# Reading an Interface: A Nanobody on Papain Fold Toxin 1

Target, papain fold toxin 1 (a glutamine deamidase) from *Bradyrhizobium*: MPLFEVADWTSGTFCVPTALATVTGKKISEVMEAINKQAALLGMKPFTQFEGIPTECWLKTLPSLGVSDRADTGHQGLTIEELFQRSCSPHPMLVLTSHKEMGAGHVFAAHGDQVVDTYTGGKVINFSQVPDDMKGFKVVAEIF

Starting nanobody, the first reference, numbered sequentially along the chain: EVQLVESGGGLVQAGGSLRLSCVASGITFSSYLMAWYRQPPGNERDWVATILLTSTNYADSVKGRFTVSRDNAKNTLYLQMNSLEPEDTATYYCWDAQYEIWGQGTLVTVSS

The two are predicted to dock like this:
Amino acid sequence: MPLFEVADWTSGTFCVPTALATVTGKKISEVMEAINKQAALLGMKPFTQFEGIPTECWLKTLPSLGVSDRADTGHQGLTIEELFQRSCSPHPMLVLTSHKEMGAGHVFAAHGDQVVDTYTGGKVINFSQVPDDMKGFKVVAEIF
Amino acid sequence: EVQLVESGGGLVQAGGSLRLSCVASGITFSSYLMAWYRQPPGNERDWVATILLTSTNYADSVKGRFTVSRDNAKNTLYLQMNSLEPEDTATYYCWDAQYEIWGQGTLVTVSS
């Protein structure tokens, strides 16, 4: 199945709602509603699509969105470019990455050589290279 | 401050079993994504198994023989290794995604 372009994506939307909408075909608004239902269960404040969402919260949201929480860490430590050089994913997945020096996490959607991320504006593109500000992020896990 | 300490390695004959433990110390352990890797002598570190929330995933070479599990109350990750083969000889490491740290490893030697 292809990645979905995100119909209600707007500038400033953060990586988590972007990636989740992409793999589910849901609107950003629907993804945020599910996240905030989970946030309430965890005793957290509600979030907007324009801010970082704690990893515990959005990972625990995956079942309610119908997204598998099966993970593969066999590519841990690769750059994003190395990941795309190795193989085409046979199905849509979330790619969890981190930048160790910045202490920052990032997630995007991938399928084969296609990618959707905040830097693509929520649109499906064929991968060629990462923007400069993403060149320090390494793969942590693939979730599918 | 957080440390991962593996234990349970040792010498075992082919066909035998071992259970490895990885204990988190220093603070309350709350990671939702952890993994086991192994490094055979003179080789690169290879992925073995991953646990995320309730879901597990395994390298093809260990599927059906190894089981990863965890006990959050004890801050402990486990690897149950059954039907061990000489090719399973390696230093086994646990890894935590939240803190991005590795344990120091525990050696497993499987004799034929």
């Amino acid at each position: 199945m292809p990645l979905f372009e995100v119909a209600d994506w707007t500038s400033g939307t953060f990586c988590v709602p972007t990636a989740l909408a992409t793999v589910t075909g849901k609107k950003i608004s629907e993804v945020m509603e599910a996240i905030n239902k989970q946030a309430a269960l965890l005793g957290m404040k509600p979030f907007t699509q324009f801010e970082g969402i704690p990893t515990e919260c959005w990972l625990k949201t995956l079942p309610s969105l119908g997204v598998s929480d099966r993970a593969d860490t066999g590519h841990q430590g690769l750059t994003i470019e190395e990941l795309f050089q190795r193989s085409c994913s046979p199905h849509p997945m979330l790619v969890l990455t981190s930048h160790k020096e910045m202490g920052a996490g990032h997630v995007f959607a991938a399928h084969g050589d296609q990618v959707v991320d905040t830097y693509t504006g929520g649109k499906v593109i064929n991968f060629s290279q990462v923007p400069d500000d993403m060149k320090g992020f390494k793969v942590v896990a693939e979730i599918f | 401050e957080v440390q991962l300490v593996e234990s349970g390695g040792g010498l075992v004959q082919a066909g035998g079993s071992l259970r490895l433990s990885c204990v988190a110390s220093g603070i309350t352990f709350s990671s939702y994504l952890m993994a086991w890797y192994r490094q055979p002598p003179g080789n690169e570190r290879d992925w073995v198994a991953t646990i995320l929330l309730t879901s597990t995933n395994y390298a093809d070479s260990v599927k059906g023989r190894f089981t990863v599990s965890r006990d959050n109350a004890k801050n402990t990750l486990y690897l149950q290794m059954n039907s061990l083969e000489p090719e399973d000889t390696a230093t086994y490491y646990c890894w935590d995604a939240q803190y991005e740290i590795w344990g120091q490893g525990t050696l497993v030697t499987v004799s034929s």

Every structure and every outcome below comes from computer modelling, not from a laboratory measurement.

## CDR1 beside the target's helix

The first design changes tyrosine 32 to arginine and leucine 33 to aspartate, both in CDR1. The pair is computed to be strongly unfavorable, so the reference stays as it is. There, the binder's Tyr32 hydrogen-bonds to and packs against the target's Glu56, while Leu33 only grazes the target's Thr73 and Ala141. The model gives the variant no reliable placement, so its new contacts cannot be read. Asp33 probably hurts by bringing a charge close to nonpolar Ala141, though the two changes are not separated.

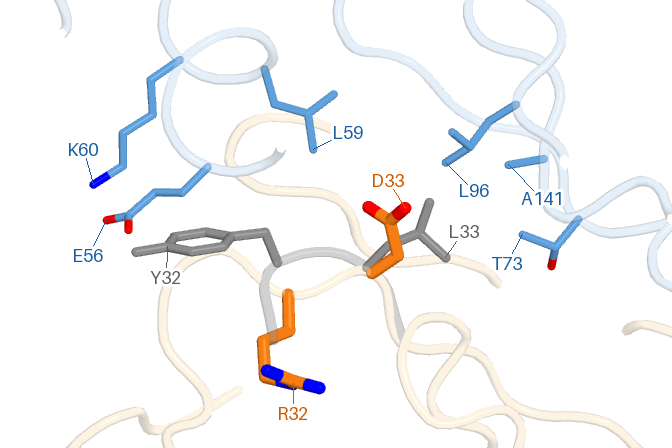
Close-up of tyrosine 32 to arginine and leucine 33 to aspartate, laid onto the earlier pose, with the old side chains gray, the new ones orange and target residues including Glu56, Thr73 and Ala141 blue. Dashes in these pictures mark polar contacts in a single prediction; the text goes by what most predictions agree on, which may be fewer bonds.

## CDR2 over the loop from Asp69 to Thr73

The next design changes leucine 52 to lysine and serine 55 to asparagine. Predicted affinity is much lower, and the reference is kept. In it, Leu52 packs against the target's Leu59, Asp69, Ala71 and Ile143, and Ser55 hydrogen-bonds to Asp69. The variant's pose is too uncertain to show what replaces these contacts. A charged lysine likely suits the largely nonpolar surroundings of position 52 poorly.

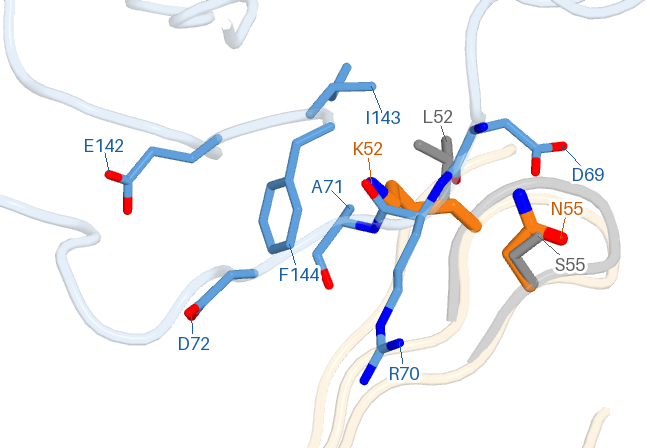
Close-up of leucine 52 to lysine and serine 55 to asparagine, laid onto the earlier pose, with target residues including Asp69, Ala71 and Ile143.

Here threonine 50 becomes methionine and serine 55 becomes arginine. The combination is expected to reduce affinity severely, and neither change is carried forward. Thr50 packs on the target's Ala71 and Thr73 and hydrogen-bonds to Thr73; Ser55 contacts Asp69. No dependable pose shows the new side chains at work. One likely cost is that methionine cannot replace threonine's side-chain hydrogen bond.

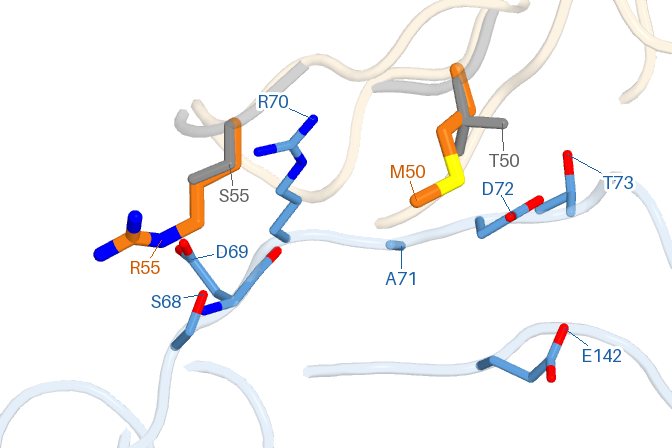
Close-up of threonine 50 to methionine and serine 55 to arginine, laid onto the earlier pose, with target residues including Asp69, Ala71 and Thr73.

Serine 55 to leucine is now paired with asparagine 57 to alanine. The result is a large predicted loss, leaving the reference unchanged. Ser55 bonds to the target's Asp69, while Asn57 packs on Arg70 and hydrogen-bonds to the backbone of Ala71. The variant cannot be placed with confidence, but neither new side chain can form a hydrogen bond, which probably contributes.

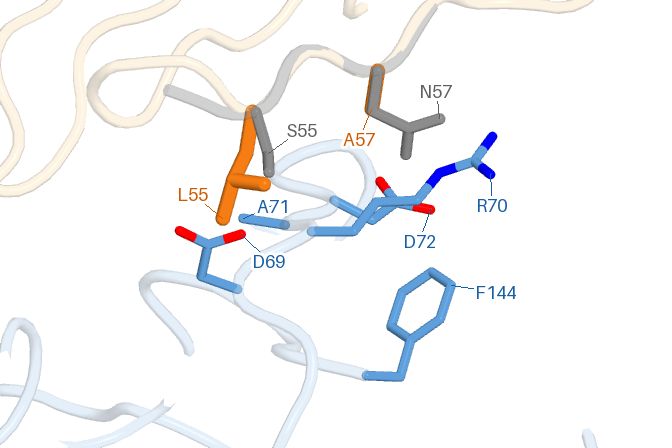
Close-up of serine 55 to leucine and asparagine 57 to alanine, laid onto the earlier pose, with target residues including Asp69, Arg70 and Ala71.

Another design combines leucine 52 to phenylalanine in CDR2 with tryptophan 95 to leucine in CDR3. It is computed to be highly unfavorable, so both original residues remain. Leu52 fits among the target's Leu59, Asp69, Ala71 and Ile143; Trp95 packs on Thr73, Gln76 and Val140. The new arrangement is unresolved. Leucine offers less surface than tryptophan, a plausible part of the loss, but phenylalanine's share is unknown.

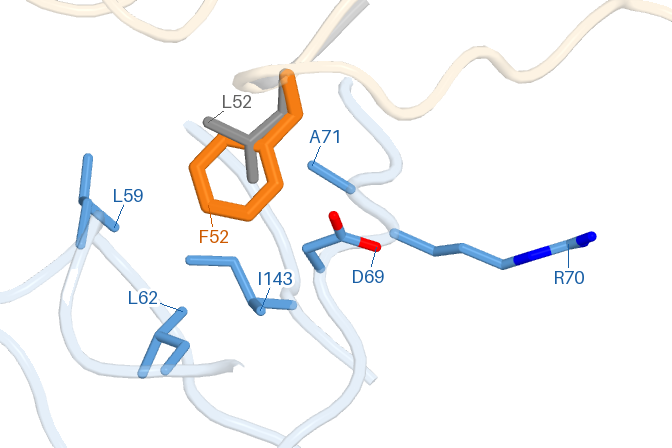
Close-up of leucine 52 to phenylalanine, with target residues including Leu59, Asp69, Ala71 and Ile143.

The changes here are threonine 50 to isoleucine and leucine 53 to tryptophan. They are expected to hurt badly, and the reference stands. Thr50 hydrogen-bonds to the target's Thr73, and Leu53 packs on Leu59 and Lys60. The model does not settle on a position for the variant. Isoleucine is similar in size to threonine but lacks its hydroxyl, so losing that bond may matter; tryptophan's much greater bulk is a second, unseparated possibility.

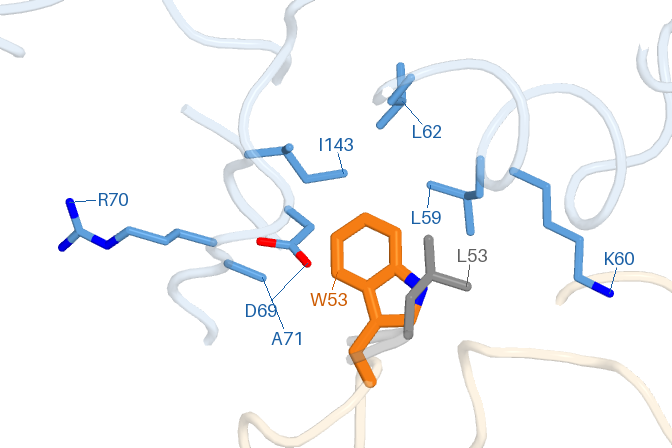
Close-up of leucine 53 to tryptophan, with target residues including Leu59, Lys60 and Asp69.

## CDR1 and CDR3 near the strands, then CDR2

This design changes leucine 33 to phenylalanine in CDR1 and glutamine 98 to threonine in CDR3. Predicted affinity falls sharply, and the reference does not move. Leu33 makes only slight contact with the target's Thr73 and Ala141, and Gln98 has no lasting contact at all. With so little to lose and no trustworthy new pose, the contacts do not explain the result.

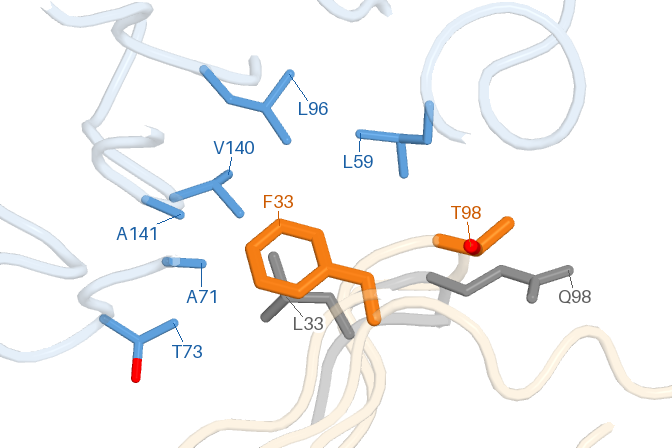
Close-up of leucine 33 to phenylalanine and glutamine 98 to threonine, with target residues including Thr73, Val140 and Ala141.

Threonine 50 to glutamine comes together with leucine 52 to asparagine. A large loss is predicted, so neither is kept. The reference has Thr50 on the target's Ala71 and Thr73, and Leu52 among Leu59, Asp69, Ala71 and Ile143. The replacement contacts remain unclear. Polar asparagine is probably a poor substitute for leucine beside so many nonpolar side chains.

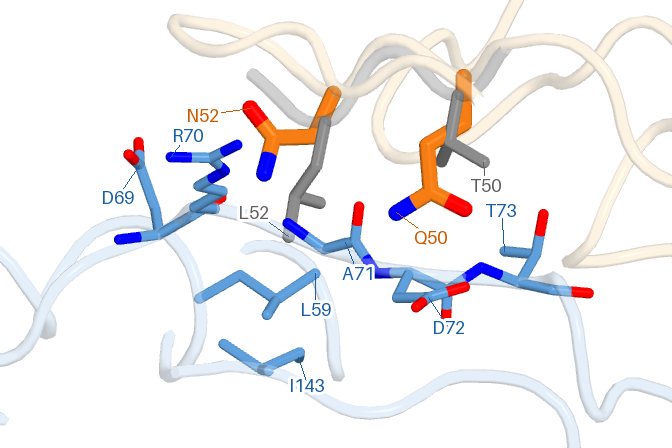
Close-up of threonine 50 to glutamine and leucine 52 to asparagine, laid onto the earlier pose, with target residues including Leu59, Ala71, Thr73 and Ile143.

Next, threonine 50 becomes asparagine and asparagine 57 becomes phenylalanine. This is computed to be very unfavorable, and the reference is retained. Thr50 bonds to the target's Thr73; Asn57 packs on Arg70 and bonds to the backbone of Ala71. No clear pose emerges for the variant. Phenylalanine cannot supply Asn57's side-chain hydrogen bond, which is one likely cost.

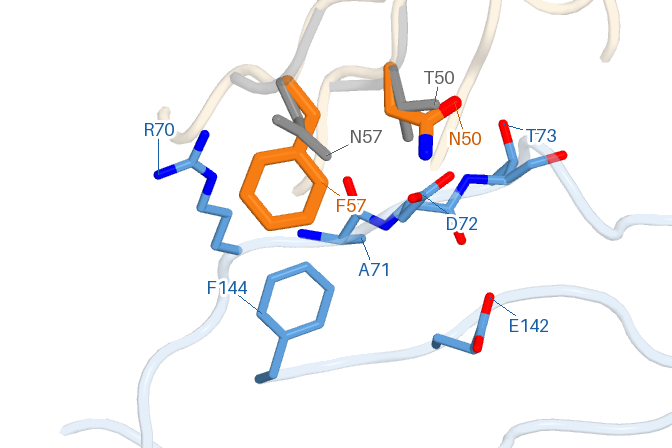
Close-up of threonine 50 to asparagine and asparagine 57 to phenylalanine, laid onto the earlier pose, with target residues including Arg70, Ala71 and Thr73.

Serine 55 to asparagine and asparagine 57 to leucine make up another CDR2 design. The pair is expected to lower affinity greatly, and the reference is unchanged. Ser55 bonds to the target's Asp69, and Asn57 to the backbone of Ala71. The variant's own contacts cannot be judged. Leucine cannot hydrogen-bond through its side chain, so position 57 plausibly contributes to the loss.

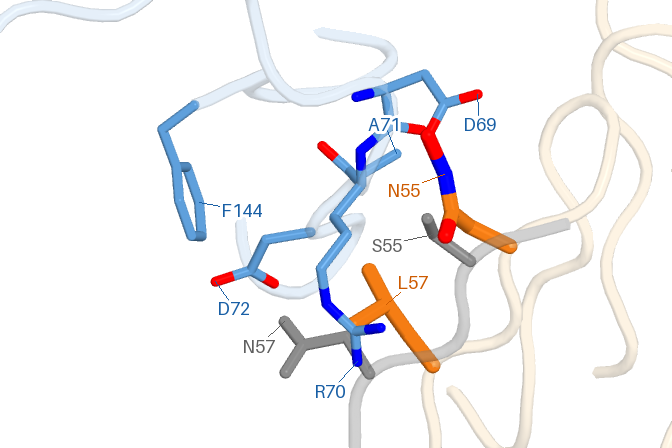
Close-up of serine 55 to asparagine and asparagine 57 to leucine, with target residues including Asp69, Arg70 and Ala71.

## CDR1 between Glu56, Lys60 and the strands

Tyrosine 32 to lysine is tested with glutamate 100 to aspartate, the latter in CDR3. Predicted affinity is far lower, and both changes are dropped. Tyr32 bonds to and packs on the target's Glu56; Glu100 hydrogen-bonds to Ser98. The model offers no firm pose. Lysine could attract Glu56 by charge, but it lacks tyrosine's aromatic ring, which may be the greater loss.

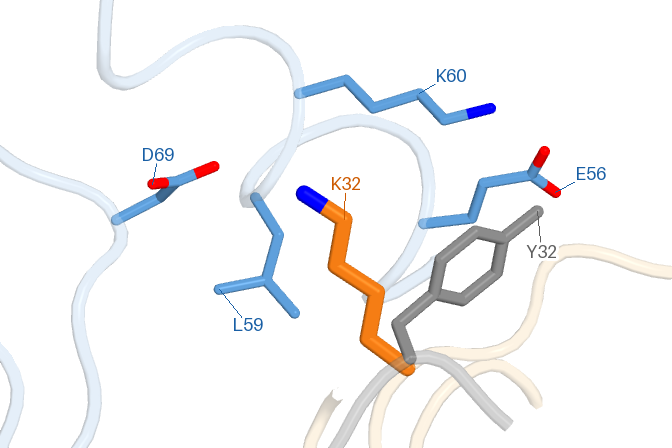
Close-up of tyrosine 32 to lysine, with target residues including Glu56, Leu59 and Lys60.

The following design changes leucine 33 to phenylalanine and alanine 35 to valine. It is computed to be strongly unfavorable, so the reference keeps leucine and alanine. Both touch the target only lightly: Leu33 at Thr73 and Ala141, Ala35 at Thr73. Each new side chain is larger, so crowding is possible, but without a confident pose the contacts cannot confirm it.

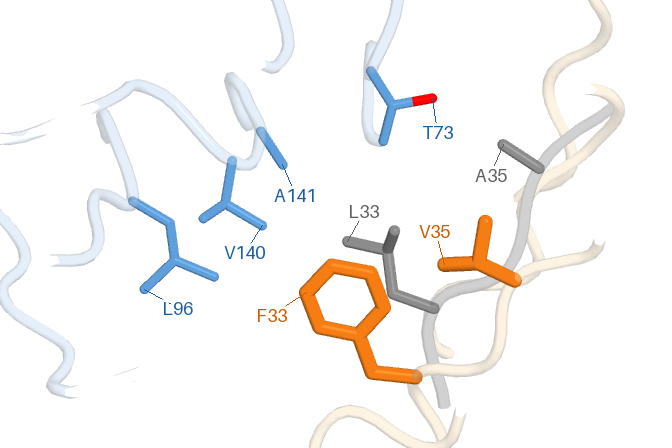
Close-up of leucine 33 to phenylalanine and alanine 35 to valine, with target residues Thr73, Leu96, Val140 and Ala141.

Serine 30 to aspartate is now combined with leucine 33 to phenylalanine. Together they are expected to enhance affinity, and both enter the reference. Ser30 had no steady contact; Asp30 forms a salt bridge with the target's Lys60, though it also sits near like-charged Glu56. Phe33 packs on Leu59, Ala71, Thr73 and Ala141, where Leu33 made only light contact. Opposite charge and added aromatic surface plausibly help, but their shares are not separated.

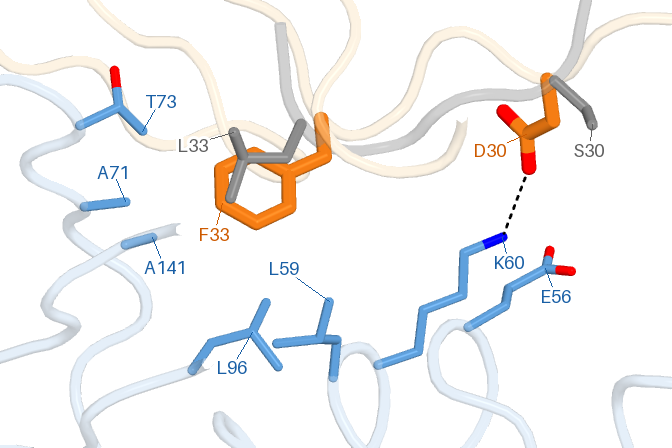
Close-up of serine 30 to aspartate and leucine 33 to phenylalanine, with target residues including Glu56, Lys60, Ala71 and Thr73.

## CDR2 at Asp69, Arg70 and Ala71

On this updated reference, serine 55 becomes aspartate and asparagine 57 becomes histidine. A severe loss is predicted, and neither is adopted. Ser55 bonds to the target's Asp69, while Asn57 now packs on both Arg70 and Ala71 and bonds to the latter's backbone. The variant's pose is unreliable. Asp55 would bring a negative charge to Asp69, so repulsion is a likely factor.

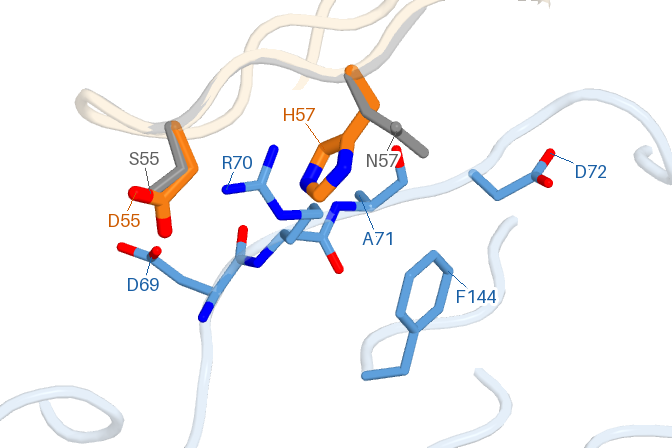
Close-up of serine 55 to aspartate and asparagine 57 to histidine, laid onto the earlier pose, with target residues including Asp69, Arg70 and Ala71.

Serine 55 to isoleucine and asparagine 57 to aspartate form the next pair. They are expected to hurt greatly, so the reference holds. The contacts at stake are the same: Ser55 with the target's Asp69, and Asn57 with Arg70 and Ala71. No settled pose shows whether Asp57 could exploit Arg70's opposite charge. Isoleucine, at least, cannot make Ser55's hydrogen bond, a probable cost.

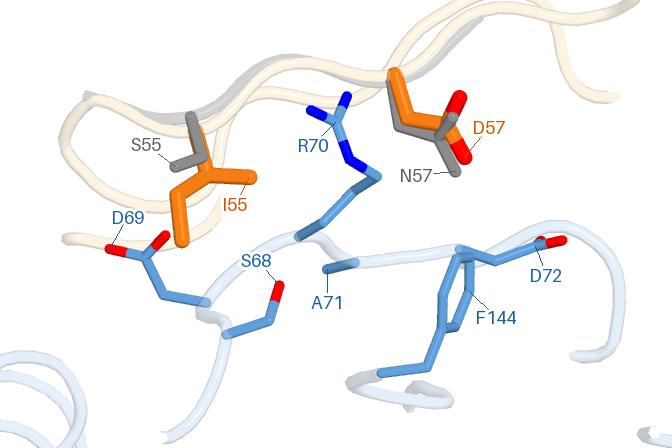
Close-up of serine 55 to isoleucine and asparagine 57 to aspartate, laid onto the earlier pose, with target residues including Asp69, Arg70 and Ala71.

## CDR1 and CDR3 against the strands

Here phenylalanine 33 returns to leucine, and alanine 97 in CDR3 becomes phenylalanine. Predicted affinity is higher, and both changes are carried forward. Leu33 is back to light contact, but Phe97 packs on the target's Thr55, Leu96 and Val140, where Ala97 barely reached Val140. Tyr37 and Trp95 each gain a hydrogen bond to Gln76. Against this, Asp30 loses its salt bridge with Lys60, Trp95 its packing on Thr73, and Glu100 its bond to Ser98. The large aromatic ring among nonpolar side chains probably helps outweigh these losses.

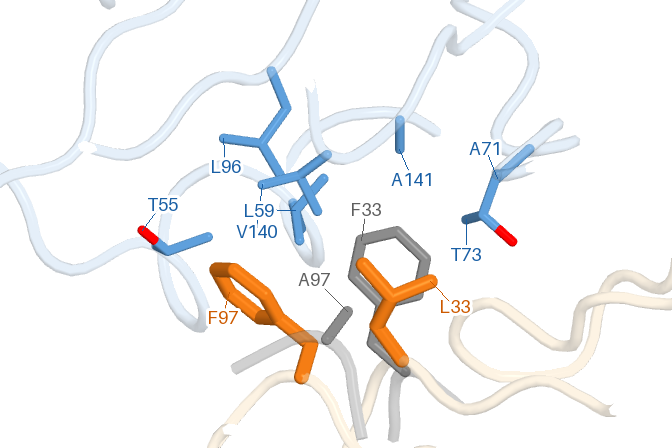
Close-up of phenylalanine 33 to leucine and alanine 97 to phenylalanine, with target residues including Thr55, Leu96 and Val140.

This is the best design overall, with a large predicted gain over the start and a moderately confident modelled interface. It differs from the start by serine 30 to aspartate and alanine 97 to phenylalanine: EVQLVESGGGLVQAGGSLRLSCVASGITFDSYLMAWYRQPPGNERDWVATILLTSTNYADSVKGRFTVSRDNAKNTLYLQMNSLEPEDTATYYCWDFQYEIWGQGTLVTVSS

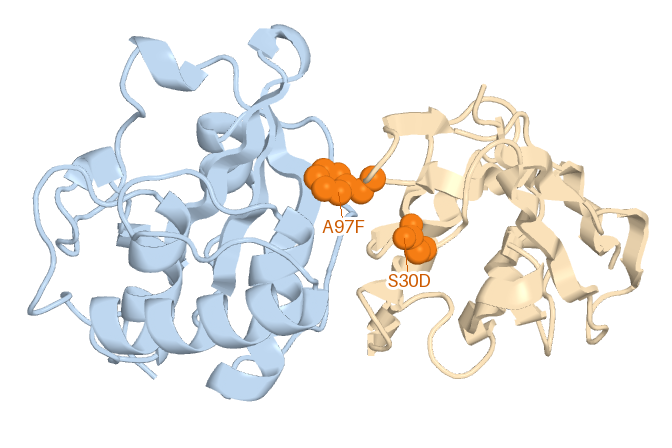
The whole final complex, with the target pale blue, the binder pale orange and the side chains that differ from the start shown as orange spheres.

## What this target wants from a binder

The predictions favor a CDR2 that stays close to the original. Position 50 seems to need a small side chain that hydrogen-bonds to Thr73, position 52 a leucine among Leu59, Ala71 and Ile143, position 55 a small hydroxyl at Asp69, and position 57 an asparagine at Arg70 and Ala71. Every replacement tried there came with a large predicted loss, but always in a pair, so no single change is proven guilty. The same caution covers Leu53, Tyr32 and Trp95, where keeping leucine and the two aromatics is favored.

Near Thr55, Leu96 and Val140, a large aromatic at position 97 looks welcome. Position 33 depends on its partners: phenylalanine appears in both better and worse designs, so nonpolar is the safer guide, and aspartate is best avoided. Aspartate at position 30 is compatible with the best design, but its salt bridge with Lys60 does not persist there, so its own value remains open.